The target is a 3'-5' exonuclease from Acetobacteraceae, possibly just one domain of it.

Target sequence: MSAKEAVLFFDTETTGFVRKDLPIGDPAQPHCVQIAALLCSKEGEVQSALNVLIRADGWRIPYQAAQVHGITEEQTHRYGVREEVAAEIFYNLASNAFAIVGHNIAFDISAIETLFHRVKKNAWSLPEQRFCTMNLSKKILNLPPTQRMLNAGIDEPKAPSLAEAYRFFFKEEIDGAHDAMADTKACHRIFYELRRLRQKEKGDQA

Starting nanobody, numbered sequentially along the chain: DVQLQASGGGSVQAGGSLRLSCVASQNISGKNVVGWYRQVPGSQRERVALIWRGRTFYAGSVEGRFTISRDNAKNSIYLQMNNLKPEDSAVYYCRAANKKDYWGQGTQVTVSS

Here is the predicted structure of the unmutated complex.
């Protein structure tokens, strides 16, 4: 069997933030309401994709979350798949990947892990090689600290949002921002721009 | 420790210009952050312009009309405000920060239509 070389880009929409102060199985942990993923060749060409809503069976989508991503409980009941089905497909795609990529990927990894726990698949693990386009772009964008950061005495660049990074690199807005597939495609484009810039930098420093 | 004295506010008709000044009581050349903020009664103070590590940043509502600058030799921070609009009316506060956070007392800007 050949060594894995595929890269998985993904994004989730959720009911809320993961609570790191609580056990993974705590009822307060969020649910995924959408998962989007692009499984790509090492050259960056999309080979397989996932874009599903997840049915809200026995749980609620808070109004504030729905205001951000536009996904309602009714939409998930009409068009969503079961949590275990979404988890199975995502895990199979991730198992073919050498690496996973996301914008603020630690959040999405935690959201996927809560989903795996809910479907009784605690032994399922994600690839160890992980890239965060938020962290990779922070120094390049060099955005000023927020007022909140300054009030806390933190004089460092702020972490860029996906929209901020996309606008910086491409001078465009993301079409359909806050849709998981649109955000996954934006992250994919940013990742390969970051690789292009890093390889150019290495070539110029000879 | 550092006191900031803001001045240059006043009343002006729409389309006019004002130049705000902020003089520090001590040398501020080592402060990584200098800026101007504004506040209308009942609202939160909003950042208008910032110099952070030699780079300038502006709120979208003032970009192209306002220019922040600093003169370290005079321990001063400036805000040039051109093409003023009634919605620019506010109390303007200067700020200088690194580890400690210092604010000016504010200067009122009133723009009439």
């Amino acid at each position: 069997m050949s060594a894995k070389e595929a890269v998985l880009f993904f994004d989730t929409e959720t009911t809320g933030f993961v609570r790191k102060d609580l056990p993974i199985g705590d009822p307060a942990q969020p649910h995924c309401v959408q998962i989007a993923a692009l499984l790509c060749s090492k050259e960056g060409e999309v080979q397989s994709a996932l874009n599903v809503l997840i049915r809200a069976d026995g749980w609620r989508i808070p109004y504030q979350a729905a205001q951000v991503h536009g996904i309602t409980e009714e939409q998930t009941h009409r068009y969503g798949v079961r949590e275990e089905v979404a988890a199975e497909i995502f895990y199979n795609l991730a198992s073919n990947a050498f690496a996973i990529v996301g914008h603020n990927i630690a959040f999405d990894i935690s959201a996927i892990e809560t989903l795996f726990h809910r479907v009784k698949k605690n032994a399922w693990s994600l690839p160890e090689q992980r890239f965060c386009t938020m962290n990779l772009s922070k120094k390049i964008l060099n955005l000023p600290p927020t007022q909140r950061m300054l009030n806390a005495g933190i004089d460092e660049p702020k972490a860029p949002s996906l929209a901020e990074a996309y606008r910086f690199f491409f001078k465009e807005e993301i079409d359909g921002a806050h849709d998981a597939m649109a955000d996954t495609k934006a992250c994919h484009r940013i990742f390969y721009e970051l690789r292009r810039l890093r390889q150019k930098e290495k070539g110029d420093q000879a | 420790d550092v006191q900031l004295q803001a001045s240059g506010g006043g009343s002006v008709q729409a389309g006019g210009s004002l130049r705000l000044s902020c003089v520090a009581s001590q040398n501020i050349s080592g402060k990584n952050v200098v800026g101007w903020y504004r506040q209308v009664p009942g609202s939160q103070r909003e950042r208008v312009a910032l110099i952070w590590r030699g780079r300038t940043f502006y709120a979208g509502s003032v970009e192209g009309r306002f220019t922040i600058s600093r003169d370290n030799a005079k321990n001063s921070i400036y805000l040039q405000m051109n093409n003023l609009k009634p919605e620019d009316s506010a109390v303007y506060y200067c700020r200088a920060a690194n580890k400690k956070d210092y604010w000016g007392q504010g200067t009122q800007v009133t723009v009439s239509s």

Every structure and binding outcome here is computed, and none has been measured.

## Mutant 1

Q: Is the combination L50V, W52Q and F57V predicted to be deleterious to binding?

A: Yes, severely. In the starting nanobody, all three CDR2 residues rest against the target's P144. The binder's W52 also covers target loop residues N142, L143, P145, E156 and P157, and hydrogen-bonds to D155. The mutant has no reliable docked position. Shrinking all three side chains probably removes too much nonpolar surface, though their effects cannot be separated. The starting design remains the current lead.

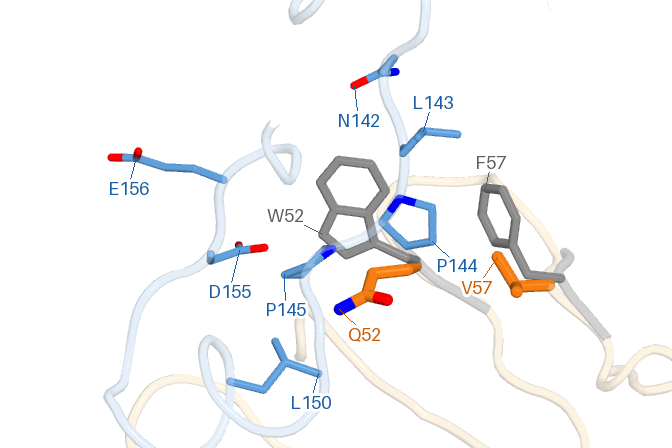
W52Q and F57V overlaid on the earlier pose near target N142–P145 and D155, with old side chains gray, new ones orange and target residues blue. The close-ups each come from a single predicted structure, whose polar contacts are dashed; only those that persist from model to model count as bonds in the text.

## Mutant 2

Q: What is the predicted impact of L50T on binding strength?

A: It decreases. The binder's L50 lies against the target's P144, and with threonine the model cannot place the nanobody confidently. A shorter, more polar side chain is plausibly a poorer partner for the proline ring. L50 stays.

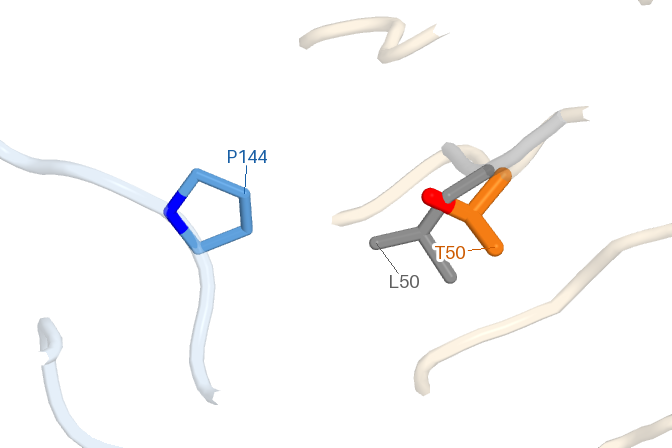
L50T overlaid on the earlier pose beside target P144.

## Mutant 3

Q: For predicted binding, is N98H an upgrade or a downgrade?

A: Neither; it is a sideways move. Asparagine and histidine at this CDR3 position both only graze the target's D155, so little seems to be at stake. The replacement is not kept.

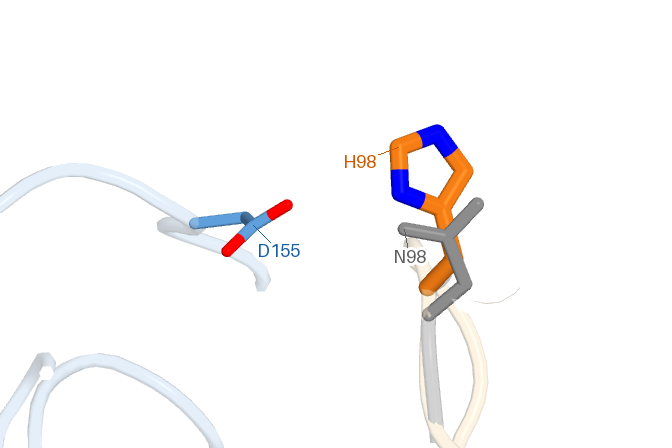
N98H beside target D155.

## Mutant 4

Q: Does N32R improve predicted binding?

A: No, it makes it worse. The binder's N32, in CDR1, touches and hydrogen-bonds to the target's D155. Arginine might seem a natural partner for aspartate, yet no dependable pose emerges. Its long side chain may not fit where the compact amide does. N32 stays.

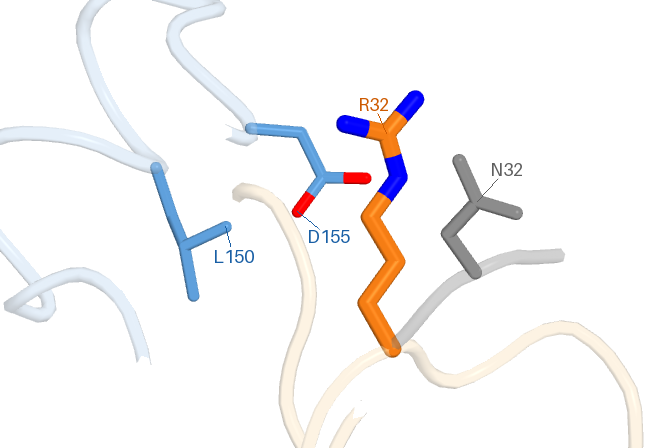
N32R near target L150 and D155.

## Mutant 5

Q: What is W52Y likely to do to binding?

A: It is predicted to diminish it greatly. The binder's W52 spans the target's N142–P145 and D155–P157 stretches, while the tyrosine mutant has no settled pose. With these neighbours, a single ring apparently cannot replace the broad indole and its hydrogen bond to D155. The current lead is unchanged.

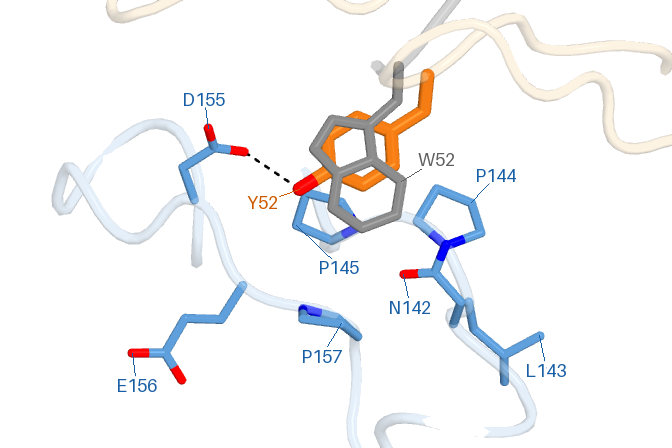
W52Y near target N142–P145 and D155–P157.

## Mutant 6

Q: Is the combination W52Y, F57Y and D101Q expected to be deleterious to binding?

A: Yes, though less so than W52Y alone. In the current lead, F57 lies on the target's P144, and D101 in CDR3 only brushes the target's N151. The mutant's pose is uncertain, so contacts cannot explain the smaller loss. None of the replacements is kept.

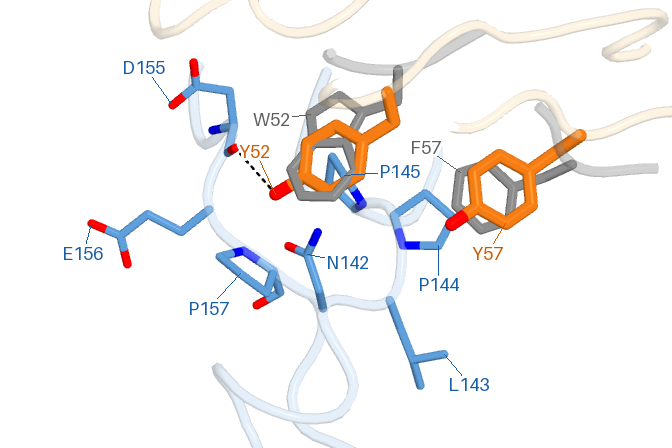
W52Y and F57Y near target N142–P145 and D155–P157.

## Mutant 7

Q: How do N32G, F57K and N98L together affect predicted binding strength?

A: It decreases, and the model finds no convincing pose. Glycine removes the amide that bonds to the target's D155, and lysine puts a flexible, charged chain where a ring meets the target's P144. Either could hurt, whereas the binder's N98 has little contact to lose. All three are discarded.

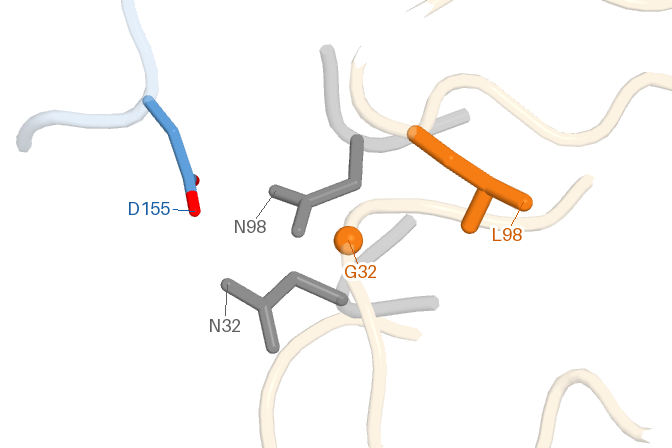
N32G and N98L overlaid on the earlier pose beside target D155.

## Mutant 8

Q: For predicted binding, is W52L an upgrade or a downgrade?

A: A large downgrade. Leucine is hydrophobic, but it has neither tryptophan's flat face for the target's prolines nor a hydrogen-bond donor for D155. The mutant does not dock reliably, suggesting that hydrophobicity alone is insufficient here. W52 stays.

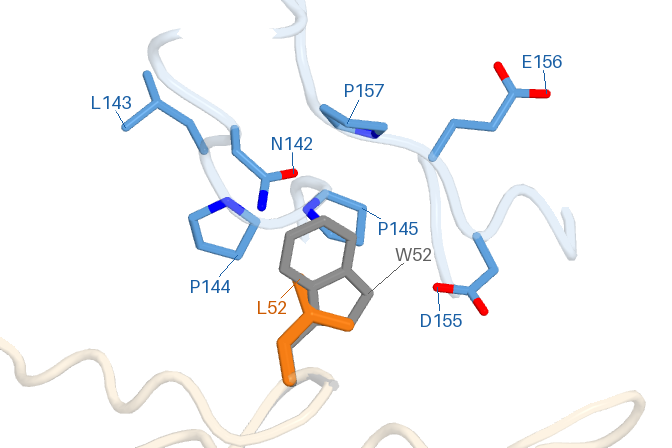
W52L overlaid on the earlier pose near target N142–P145 and D155–P157.

## Mutant 9

Q: Do R53K and R95S together improve predicted binding?

A: No, they make it worse, leaving the pose unresolved. The binder's R53, in CDR2, forms a salt bridge with the target's D155 and a hydrogen bond to its backbone. R95, in CDR3, leans on the target's L150. Lysine offers fewer hydrogen-bonding options, and serine is probably too short to reach the leucine. Either may be responsible, and neither is kept.

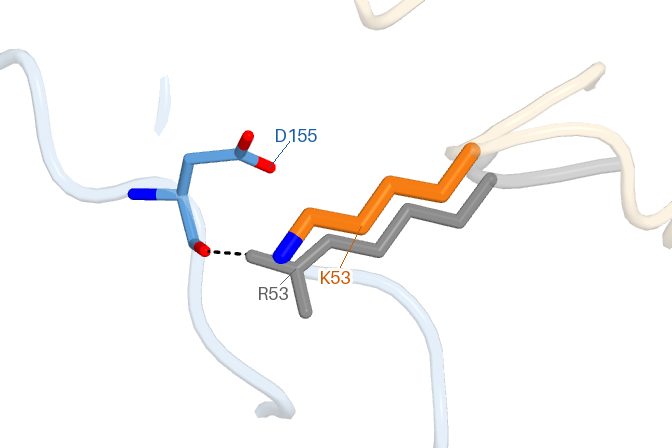
R53K beside target D155.

## Mutant 10

Q: What are W52Y and R53K together likely to do to binding?

A: They are predicted to diminish it sharply. Both replacements alter binder residues that hold the target's D155, and no trustworthy pose results. W52Y alone already causes a large drop, so lysine's share is unclear. The starting design is still the current lead.

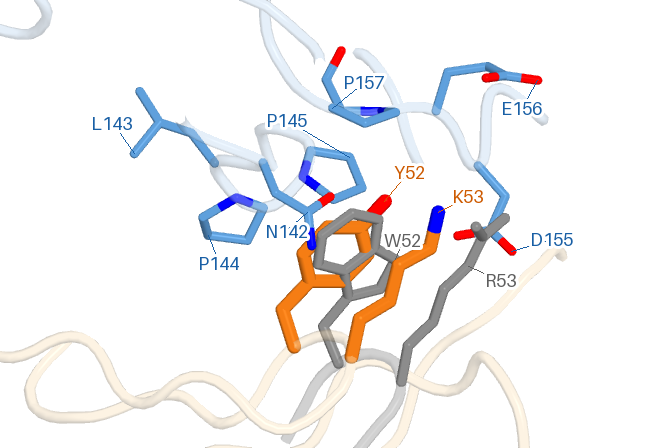
W52Y and R53K near target N142–P145 and D155–P157.

## Mutant 11

Q: Is the pair F57Y and R95Y predicted to be deleterious to binding?

A: No; it is advantageous. The binder's Y57 still rests on the target's P144 and adds a hydrogen bond to the N142 backbone, while the binder's R55 loses its contacts with N142. Y95 retains the contact with the target's helical L150 and gains a hydrogen bond to Q147. Tyrosine seems to suit both sites by pairing a ring with a hydroxyl, although neither replacement can be credited alone. This mutant becomes the current lead.

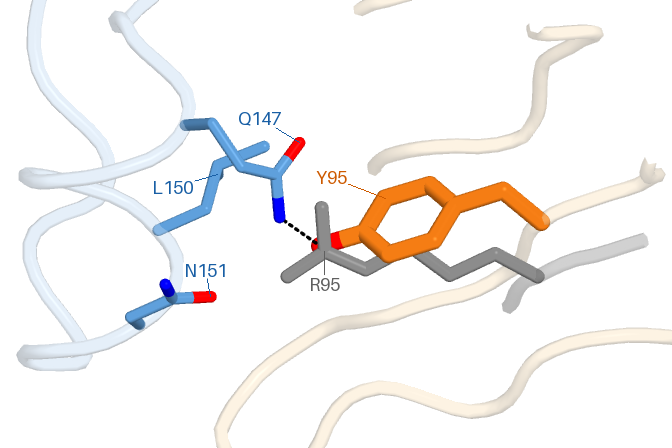
R95Y near target Q147, L150 and N151.

## Mutant 12

Q: What is the predicted impact of Y95I on binding strength?

A: It decreases. Isoleucine loses tyrosine's contact with the target's L150 and its hydrogen bond to Q147, which it now only skims. The binder's framework Y37 also loses its packing against Q147, and a new hydrogen bond from D101 to Q147 does not compensate. Position 95 appears to need more reach than isoleucine offers, so Y95 stays.

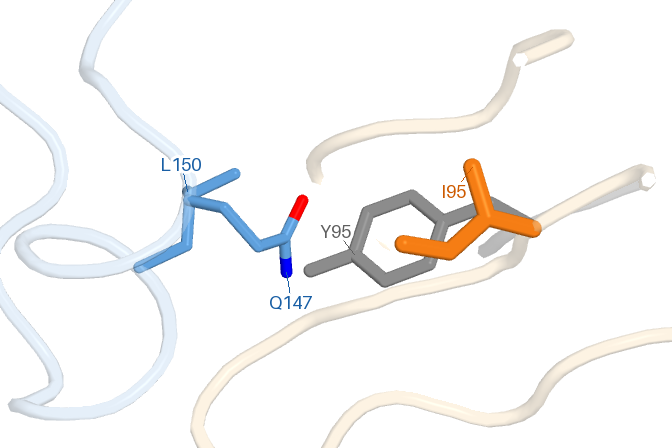
Y95I near target Q147 and L150.

## Mutant 13

Q: For predicted binding, is D101N an upgrade or a downgrade?

A: An upgrade. Aspartate makes only glancing contact with the target's Q147 and N151, and asparagine does the same while also brushing L150. So small a change in contacts does not explain the gain. A neutral amide may simply sit more comfortably beside this uncharged patch. D101N joins the current lead.

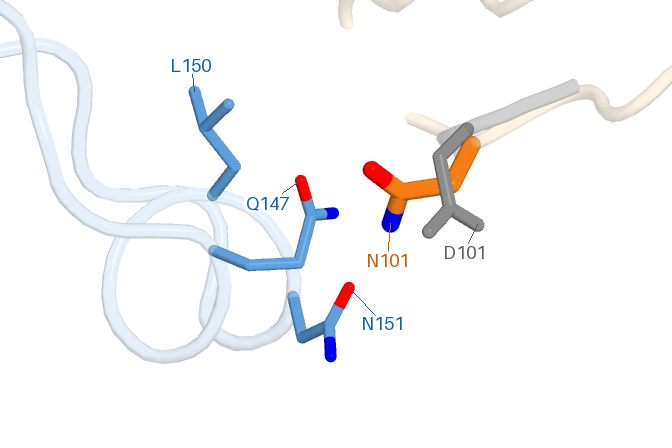
D101N near target Q147, L150 and N151.

## Mutant 14

Q: Do L50I, W52Y and A97R together improve predicted binding?

A: Yes. I50 keeps leucine's contact with the target's P144. Y52 covers the target's L143, P144 and P145 but gives up N142, E156, P157 and the hydrogen bond to D155. In CDR3, where A97 has no lasting contact, R97 lies against the target's L150, hydrogen-bonds to its backbone and forms a salt bridge with D155.

Elsewhere in the binder, V33 gains contact with P145, R53 touches N142, and N101 hydrogen-bonds to N151. R53 and Y57 lose their hydrogen bonds to the target backbone. Perhaps R97's hold on D155 makes the previously costly tyrosine acceptable, but no mutant isolates that effect. All three replacements enter the current lead.

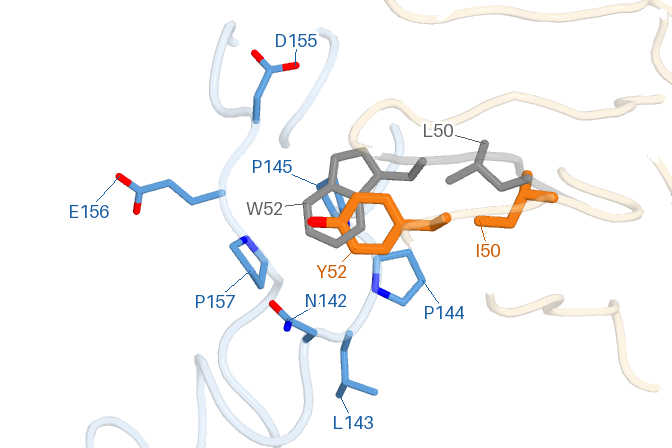
W52Y and L50I near target N142–P145 and D155–P157.

## Mutant 15

Q: What are V33S, Y52L and Y57S together likely to do to binding?

A: They are predicted to diminish it greatly. The binder's V33, in CDR1, touches the target's P145 and L150, while Y52 covers L143–P145 and Y57 meets P144. With both rings gone and valine made polar, the model cannot settle on a pose. The combined loss of nonpolar contact is the probable cause, and the replacements are dropped.

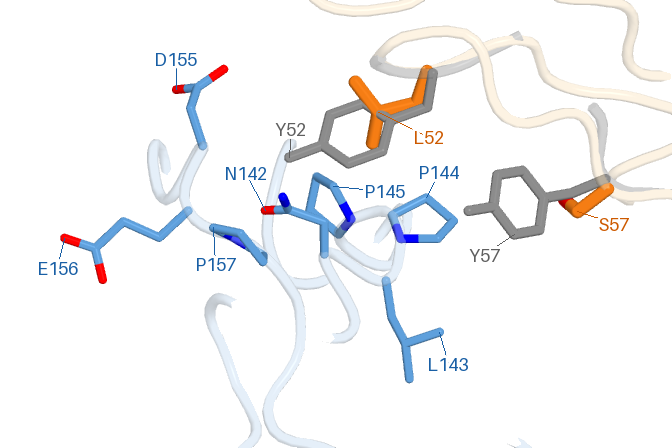
Y52L and Y57S overlaid on the earlier pose near target N142–P145 and D155–P157.

## What this target wants

The best design is mutant 14, carrying L50I, W52Y, F57Y, R95Y, A97R and D101N. Its predicted binding is far better than the starting nanobody's, and its modelled interface is moderately confident.

Final sequence: DVQLQASGGGSVQAGGSLRLSCVASQNISGKNVVGWYRQVPGSQRERVAIIYRGRTYYAGSVEGRFTISRDNAKNSIYLQMNNLKPEDSAVYYCYARNKKNYWGQGTQVTVSS

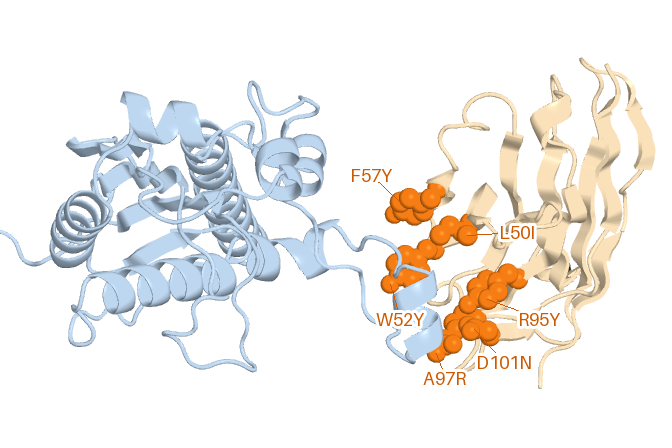
The whole final complex, with the target pale blue, the binder pale orange and side chains that differ from the start shown as orange spheres.

The predictions favor a nonpolar cover for the target's L143–P145 loop: leucine or isoleucine at binder position 50, aromatic rings at 52 and 57, and valine at 33. Tyrosine at 52 succeeds only in a design that also carries I50 and R97, among other replacements.

Along the target's Q147–N151 helix, they favor tyrosine at binder position 95 against L150, a neutral asparagine at 101 for N151, and arginine at 97 reaching both L150 and the acidic D155. In the final model, the binder's Y37 hydrogen-bonds to Q147, R53 touches N142, and R47 and R55 bond to the backbones of P145 and L141, respectively.

The predictions argue against small or nonaromatic polar side chains over the prolines, nonaromatic residues at 52, and shorter side chains at 95. Arginine near D155 is no general remedy: it belongs to the best design at position 97 but lowers predicted binding at 32.